Mutating a minibinder against tRNA (adenine(22)-N(1))-methyltransferase

The binder covers a largely basic surface of tRNA (adenine(22)-N(1))-methyltransferase. Helices and neighboring loops of the target present lysines, arginines and glutamines around a small nonpolar patch, with further arginines in and beside a nearby strand. The binder is an acidic, mostly helical protein of 63 residues. All structures and binding effects described here are computed, and none has been measured.

Target sequence: MHGVARHNRAPIRPKAPDVRGEKGPQLNEQTLSMRLERVAAHVPAGARLADIGSDHGYLPVALLRRGAITAAVAGEVALTPFHAANRTVRENGLAPQISVRLADGLAAIEPGDGITAVSLCGMGGETIRDILDSGKACLSGEERLILQPNGGEQPLRQWLMDNGYRILCEEVLRENRFDYEIIVAERAGPVIYTAEELYFGPLQMQARSPAFLSKWQRKLRQKHKTLSQFAGAQRAVPEEKLQGLAREVRWINQLLA

Starting binder sequence: MSDIDYDRGEITPELAEEAKEMLRNGYSAQDFLEKYGIDFDDGWDMLMAAFINDDEIYDRLER

This is the structural model for those sequences.
């Protein structure tokens, strides 16, 4: 039997302990993380939002309670988060405005929903790309995409360019000693970004915020450490890996110069 | 001035031992990297480097 959420991931595995969640106050629809507050700020006023992988449904419920959006779909692929999102919606009396659906990715969006904004948060950038690619027939092409990848930004930006999405905003923020990125995009016809822009973010490179520069200084130190460890290795490191790392180090050095 | 805080972007010896334990218990490298918020491409390279001379753990790494 195949569930709705098959993305070539490993078979069902025990859930990893989440040590990051132990450091802060209880999060809910009234107390969003800073990461989700920044996502919320990019949702257009009056939108009809599809929040895919909504987890507990906190983002769409928070936005409806603030009067920022008019309706939402919260999509979940697994039963536990699906039931959690339903509980949050029900407890806030928002079932008429928020549809919680058990579905794989963008299949949560149905004809007639009138979705104007789509959020995909808290996932690897390659997972977000795969959700967008496999479900793009579910989009009219007029929706604002509000994306919060946990790494894998380059392949996600590549997909945006290949599918005619212009990047409108980019953010780096640091929360709980981790760097988060937010990418906002809308379909605008053919766009062209360089390899470096796909890697770093075209608007990030222009803005050069302190958070952005600090992120890349940390990454540069880590890449040098990784290269040093490979140089001391007893087994051969694939040449493609070494060439890729060297290229990235060159790009980062040029960025930080 | 740049911030050189590595704490959540490094695989320290303590985190390497936790990765080892997770891999032995059936978690993937991706599960570990997501738990600690490490970018998969950088994190994969860091795990390769950390365990490149540990045949048992290196053979357990999956992409």
């Amino acid at each position: 039997m195949h569930g709705v959420a098959r993305h070539n991931r490993a078979p069902i595995r025990p859930k990893a302990p989440d040590v990051r969640g132990e450091k802060g106050p209880q999060l809910n629809e009234q107390t969003l993380s800073m990461r989700l507050e920044r996502v919320a700020a990019h949702v257009p006023a009056g939108a009809r939002l599809a929040d895919i992988g909504s987890d507990h449904g906190y983002l769409p419920v928070a936005l409806l309670r603030r009067g920022a959006i008019t309706a939402a779909v919260a999509g979940e692929v697994a039963l536990t988060p699906f039931h959690a999102a339903n509980r949050t919606v029900r407890e806030n009396g928002l079932a008429p405005q928020i549809s919680v659906r058990l579905a794989d990715g963008l299949a949560a969006i149905e004809p007639g929903d009138g979705i104007t904004a789509v959020s995909l948060c808290g996932m690897g950038g390659e997972t977000i790309r795969d959700i967008l690619d496999s479900g793009k027939a579910c989009l009219s092409g007029e929706e604002r995409l509000i994306l919060q990848p946990n790494g894998g930004e380059q392949p996600l930006r590549q997909w945006l360019m290949d599918n005619g999405y212009r990047i409108l905003c980019e953010e780096v923020l640091r929360e709980n000693r981790f760097d988060y990125e937010i990418i906002v995009a809308e379909r605008a016809g053919p766009v062209i970004y360089t390899a470096e822009e796909l890697y770093f973010g075209p608007l990030q490179m222009q803005a050069r915020s302190p958070a952005f520069l600090s992120k890349w200084q940390r990454k540069l130190r880590q890449k040098h450490k990784t290269l040093s460890q490979f140089a001391g290795a007893q087994r051969a490191v694939p040449e493609e890996k070494l060439q890729g790392l060297a290229r990235e180090v060159r790009w980062i050095n040029q960025l930080l110069a | 001035m740049s911030d050189i805080d590595y704490d959540r972007g490094e695989i320290t010896p303590e985190l390497a031992e936790e990765a080892k334990e997770m891999l032995r218990n059936g978690y993937s490298a991706q599960d570990f990297l997501e738990k600690y918020g490490i970018d998969f491409d950088d994190g994969w390279d860091m795990l390769m480097a950390a365990f490149i001379n540990d045949d048992e753990i290196y053979d357990r790494l999956e992409r």

At the start, binder helix 3 lies along this surface. Its D42 and D45 pair with target lysines, while its M48 and A49 rest against target F230. Each variant is built on, and compared with, the best design so far, called the working design.

1. D42N/D45S is predicted to weaken binding greatly. In the working design, D42 of helix 3 forms salt bridges with target K219 and K223, and D45 forms another with target K241. Asparagine and serine are polar but uncharged, and the variant cannot be placed reliably on the target. Lost charge pairing is the likely cause, although the share of each mutation is unknown. Both aspartates stay.

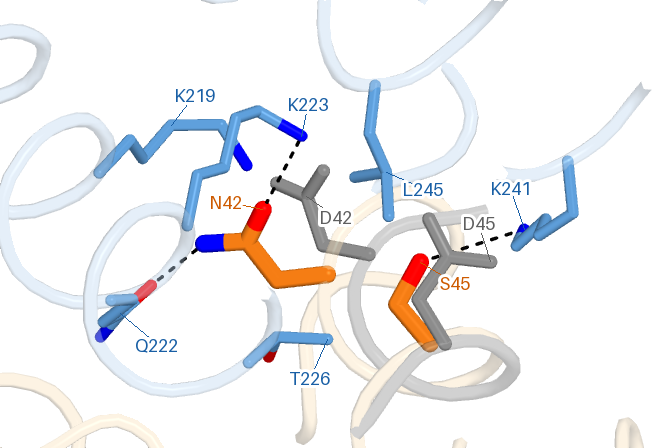
D42N/D45S near target K219, K223 and K241, with old side chains in gray, new ones in orange and target residues in blue. These views use one predicted model apiece and draw its polar contacts as dashes; the text follows the consensus of the predictions, so the two can differ.

2. M48R gives a large predicted loss. The methionine, on helix 3, lies against the ring of target F230, and with arginine in its place no dependable binding mode emerges. A charged group probably suits this nonpolar contact poorly, especially on a surface that is already positive. M48 is retained.

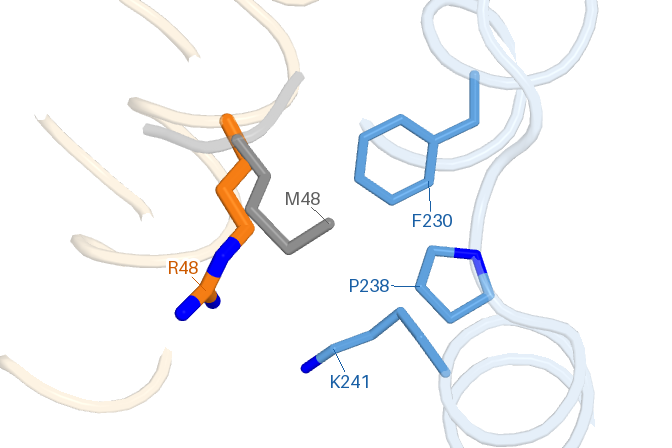
M48R beside target F230, P238 and K241.

3. R8P is predicted to strengthen binding. The arginine, in the binder's N-terminal loop, only grazes target R20, R177 and F178. Proline settles against target R177 and F178, the binder shifts, and its Y6 gains contact with target V19. Proline may help by stiffening the loop and by removing a positive charge from among target arginines. R8P enters the working design.

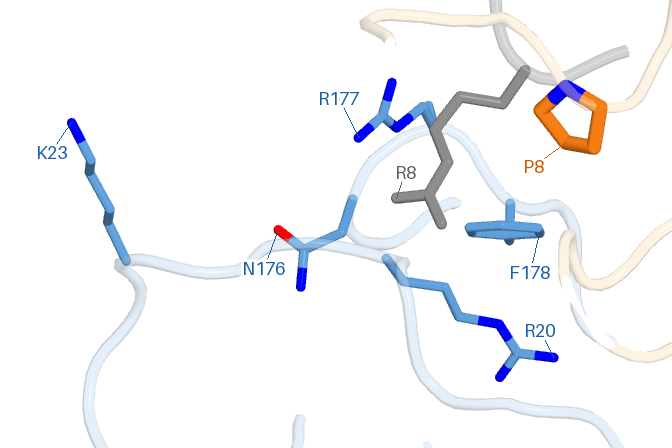
R8P with target R20, R177 and F178.

4. For D45G, the predicted effect is strongly negative. Glycine gives up the packing and salt bridge with target K241 and hardly reaches target T226 and F230. The binder shifts, bringing its M48 against target P238 and K241, but its D39 and N53 lose hydrogen bonds to the target backbone. This single mutation shows that D45 matters in its own right, probably through its charge, though glycine may also loosen helix 3. The variant is discarded.

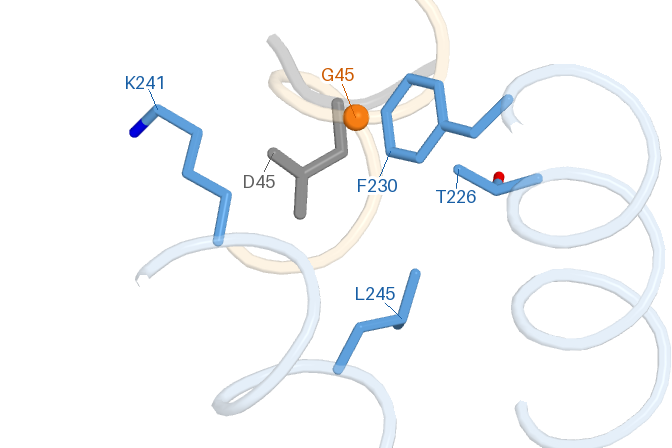
D45G among target T226, F230, K241 and L245.

5. E34Y/D55L brings a large predicted loss. E34, on helix 2, has no lasting target contact, while D55, on helix 4, forms a salt bridge with target R235. The variant sits in a different orientation, with the tyrosine against target F178 and the leucine against target P238 and K241. These new contacts may be a poor exchange for the salt bridge, but either mutation could be responsible. Neither is kept.

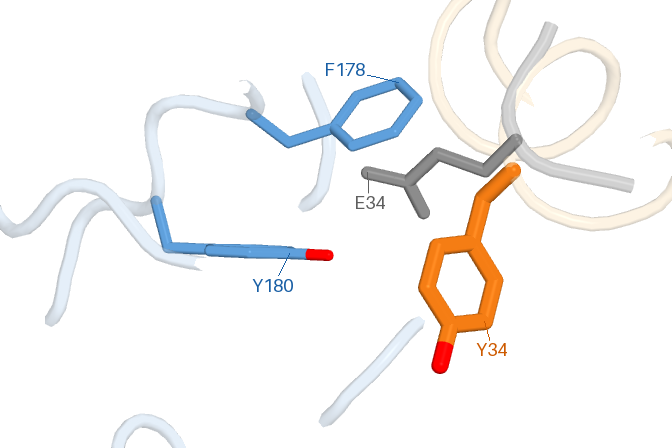
E34Y near target F178 and Y180, with the old binder overlaid on the new pose.

6. Y36K is predicted to weaken binding. The tyrosine, on helix 2, merely brushes target V19 and F178. With lysine, the binder adopts a different orientation in which the new side chain just reaches target P14. Such light contacts explain little, though added positive charge may be unwelcome near this basic surface. Y36 stays.

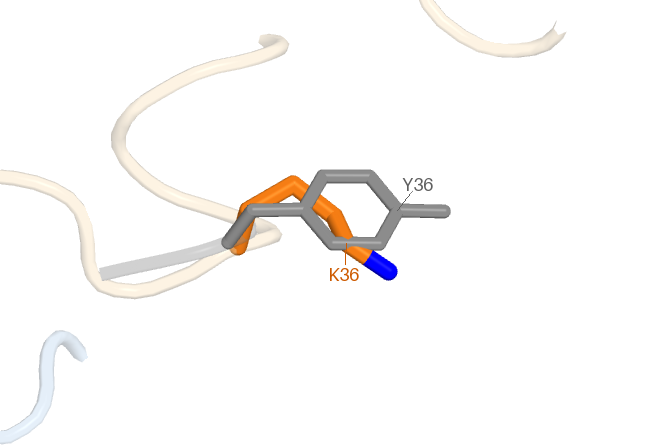
Y36K, with the old binder overlaid on the new pose and no target residue near enough to draw.

7. D7E has a negative predicted effect. The aspartate, in the N-terminal loop, makes only glancing contact with target R177, whereas the longer glutamate forms a salt bridge with target R174. Elsewhere, binder Y6 leaves target V19, and binder D39 loses its hydrogen bond to the backbone of target G152. The new salt bridge apparently does not repay these losses, so D7 is retained.

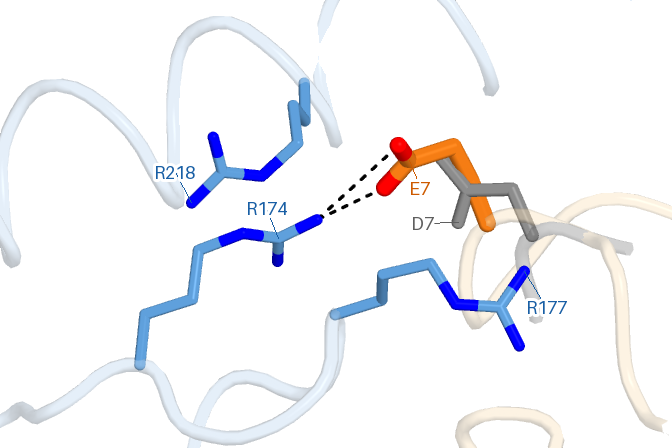
D7E with target R174, R177 and R218.

8. Q30Y/E34Y produces a predicted loss. Neither of the original helix 2 residues contacts the target consistently. Y30 skims target N150 and Y34 lies against target F178, but the binder shifts: its Y6 and P8 lose their contacts with target R177, and Y6 also leaves target V19. Both variants containing E34Y move the binder, which hints that this tyrosine competes with the existing fit, although it is never tested alone. The working design is unchanged.

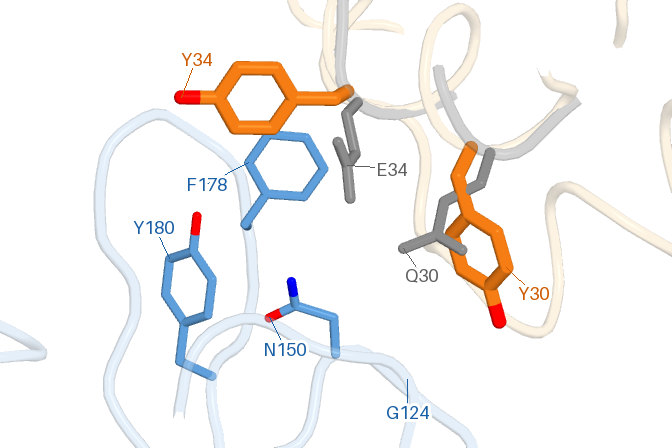
Q30Y/E34Y near target N150, F178 and Y180, with the old binder overlaid on the new pose.

9. Q30R/M46Q yields a predicted gain. Position 30 has no persistent target contact before or after. On helix 3, Q46 preserves the methionine's packing against target Q222 and adds a hydrogen bond to it, as an amide readily can. The binder shifts, so that its D3 gains a salt bridge with target R177 and a backbone hydrogen bond with target R174, and its I4 gains a backbone hydrogen bond with target R218. Binder Y6 gives up its contact with target V19 and its backbone hydrogen bond with target R177. The contacts point toward M46Q, but a contribution from Q30R cannot be excluded. Both join R8P in the working design.

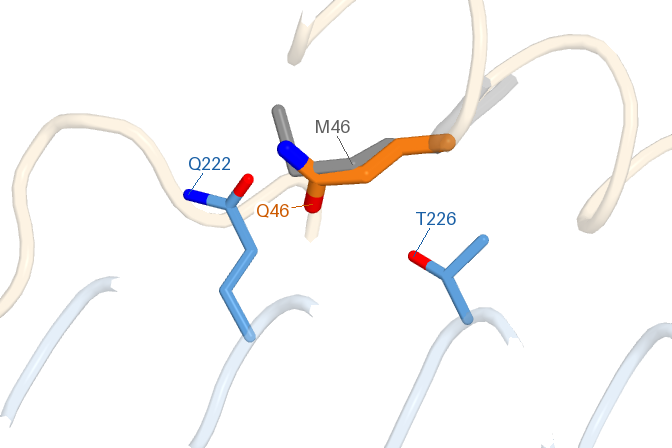
M46Q beside target Q222 and T226.

10. D3Y/Y58F is predicted to weaken binding sharply. Tyrosine at position 3 loses the salt bridge with target R177 and the backbone hydrogen bond with target R174. As the binder shifts, its I4 and Y6 lose backbone hydrogen bonds too. On helix 4, F58 rests against target R235 as Y58 does. The damage therefore seems to lie in the N-terminal loop, although the mutations are not separated. Both are dropped.

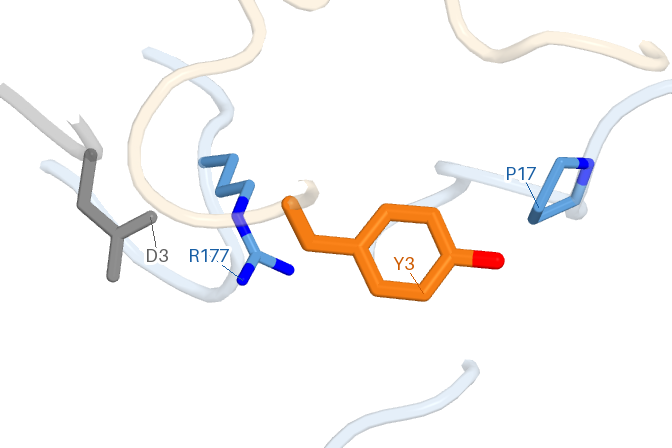
D3Y near target P17 and R177, with the old binder overlaid on the new pose.

11. With D7W, the predicted loss is large. The aspartate now lies against target R218, whereas tryptophan meets target D179 and K219 and the binder shifts. Despite some new packing, binder E10 loses its salt bridge with target K225, and binder Q46 its hydrogen bond with target Q222. Together with D7E, this suggests that larger side chains at position 7 disturb contacts elsewhere. D7 stays.

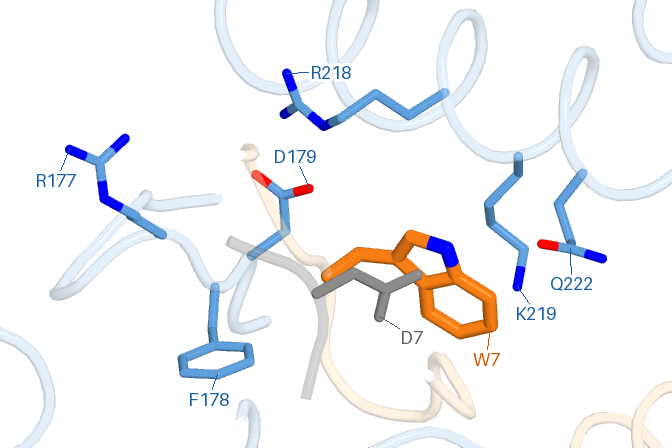
D7W among target D179, R218, K219 and Q222, with the old binder overlaid on the new pose.

12. K35Y/G37Q leaves predicted binding about the same. K35, on helix 2, scarcely reaches target P17, while the tyrosine lies against target R13 and P14. In the following loop, glutamine adds a faint contact with target N150 where glycine has no steady partner. These peripheral contacts seem to offer no net benefit, and the mutations are not carried forward.

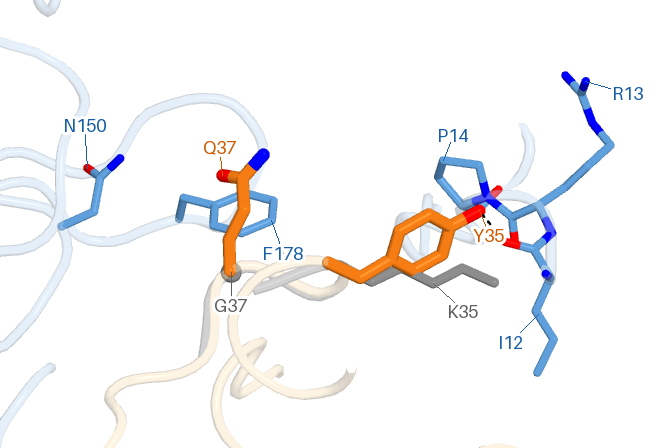
K35Y/G37Q near target R13, P14 and N150, with the old binder overlaid on the new pose.

13. The predicted effect of N53D is roughly neutral. In the loop after helix 3, asparagine hydrogen-bonds to the backbone of target G232 and Q234. Aspartate bonds to the backbone of target Q234 and R235, and both side chains fit against target A233 and Q234. The exchange appears even, and the working design keeps N53.

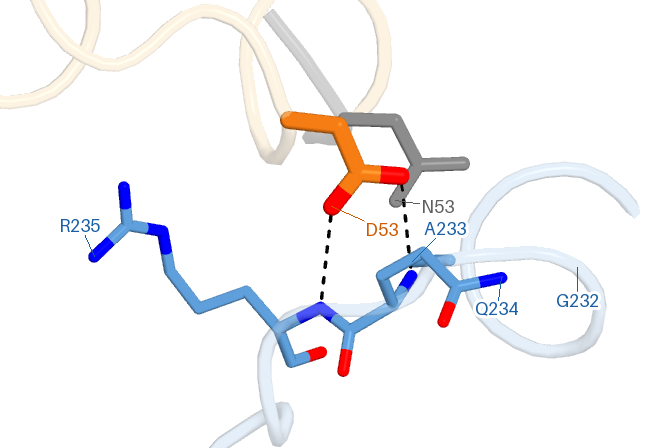
N53D beside target G232, A233, Q234 and R235.

14. Y27F/D42A has a strongly negative predicted effect. Loop position 27 makes no regular target contact with either side chain. Alanine at position 42 loses the salt bridges with target K219 and K223 and only grazes target Q222. As with D42N/D45S, removing this carboxylate is a likely cause, though D42 is never mutated alone. The variant is set aside.

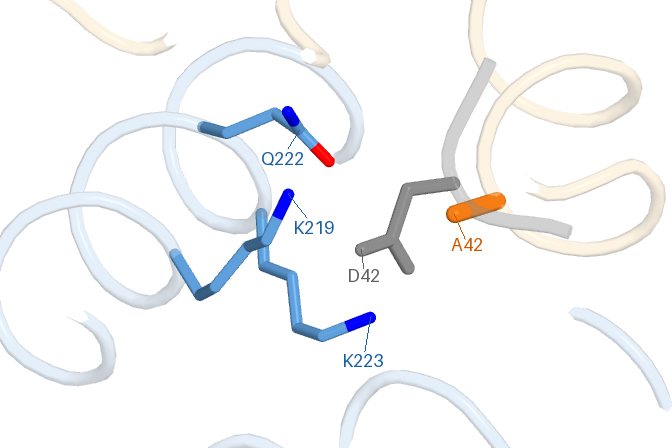
D42A with target K219, Q222 and K223.

15. F40I makes little difference to predicted binding. The phenylalanine, on helix 3, has no stable target partner. Isoleucine comes against target E126, while binder N53 loses its hydrogen bond to the backbone of target G232. A nonpolar contact with a charged side chain probably offers little, and F40 remains.

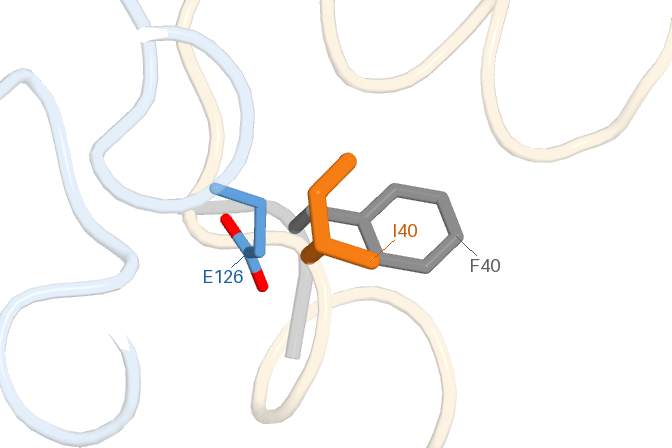
F40I beside target E126.

16. I11V is predicted to weaken binding. The isoleucine, in the N-terminal loop, lightly touches target K225, and the shorter valine has no consistent contact. The binder shifts, its D3 loses its bonds with target R174 and R177, and its I4 loses the backbone hydrogen bond with target R218. I11 may therefore help position the loop while contributing little direct contact. It is retained.

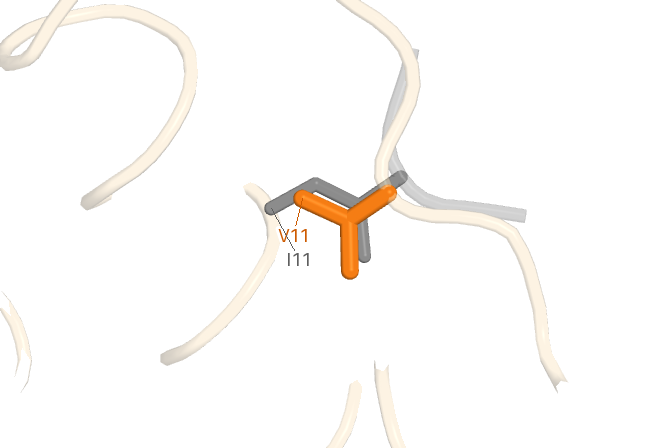
I11V, with no target residue near enough to draw.

The best design overall carries R8P/Q30R/M46Q. It shows a large predicted gain over the starting binder, and its interface is modelled with confidence.

Final binder sequence: MSDIDYDPGEITPELAEEAKEMLRNGYSARDFLEKYGIDFDDGWDQLMAAFINDDEIYDRLER

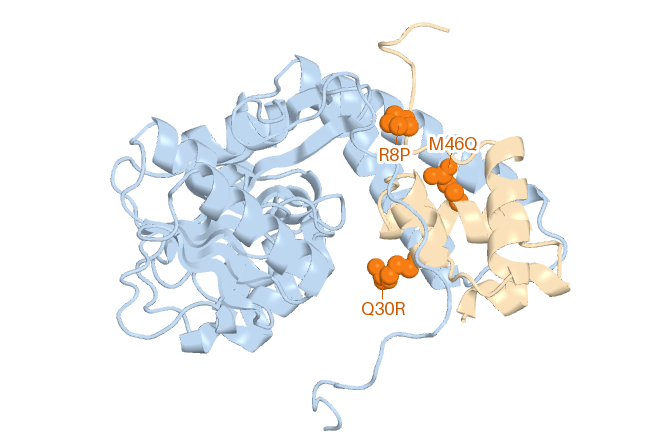
The final complex, with the target in pale blue, the binder in pale orange and the R8P/Q30R/M46Q side chains as orange spheres.

The predictions favor a binder whose helix 3 matches the target's chemistry position by position. Acidic D42 and D45 face target K219, K223 and K241, nonpolar M48 and A49 cover target F230, and an amide at position 46 can hydrogen-bond to target Q222. Beyond that helix, binder I52, Y58 and acidic D55 gather around target R235, while position 53 accepts asparagine or aspartate. In the N-terminal loop, the favored combination is acidic D3 near target R177, a short aspartate at 7, proline at 8 against target F178, acidic E10 by target K225 and isoleucine at 11. The evidence for binder positions 3, 42, 46 and 55 comes from paired mutations and is less certain, and that for 10, 49 and 52 comes from contacts alone.

The predictions argue against removing the aspartates that pair with the target, placing positive charge at binder positions 8, 36 or 48, enlarging position 7 or shortening position 11. No variant that adds an aromatic residue at the edge of the interface gives a predicted gain. On this surface, a new contact is best judged together with the existing contacts it displaces.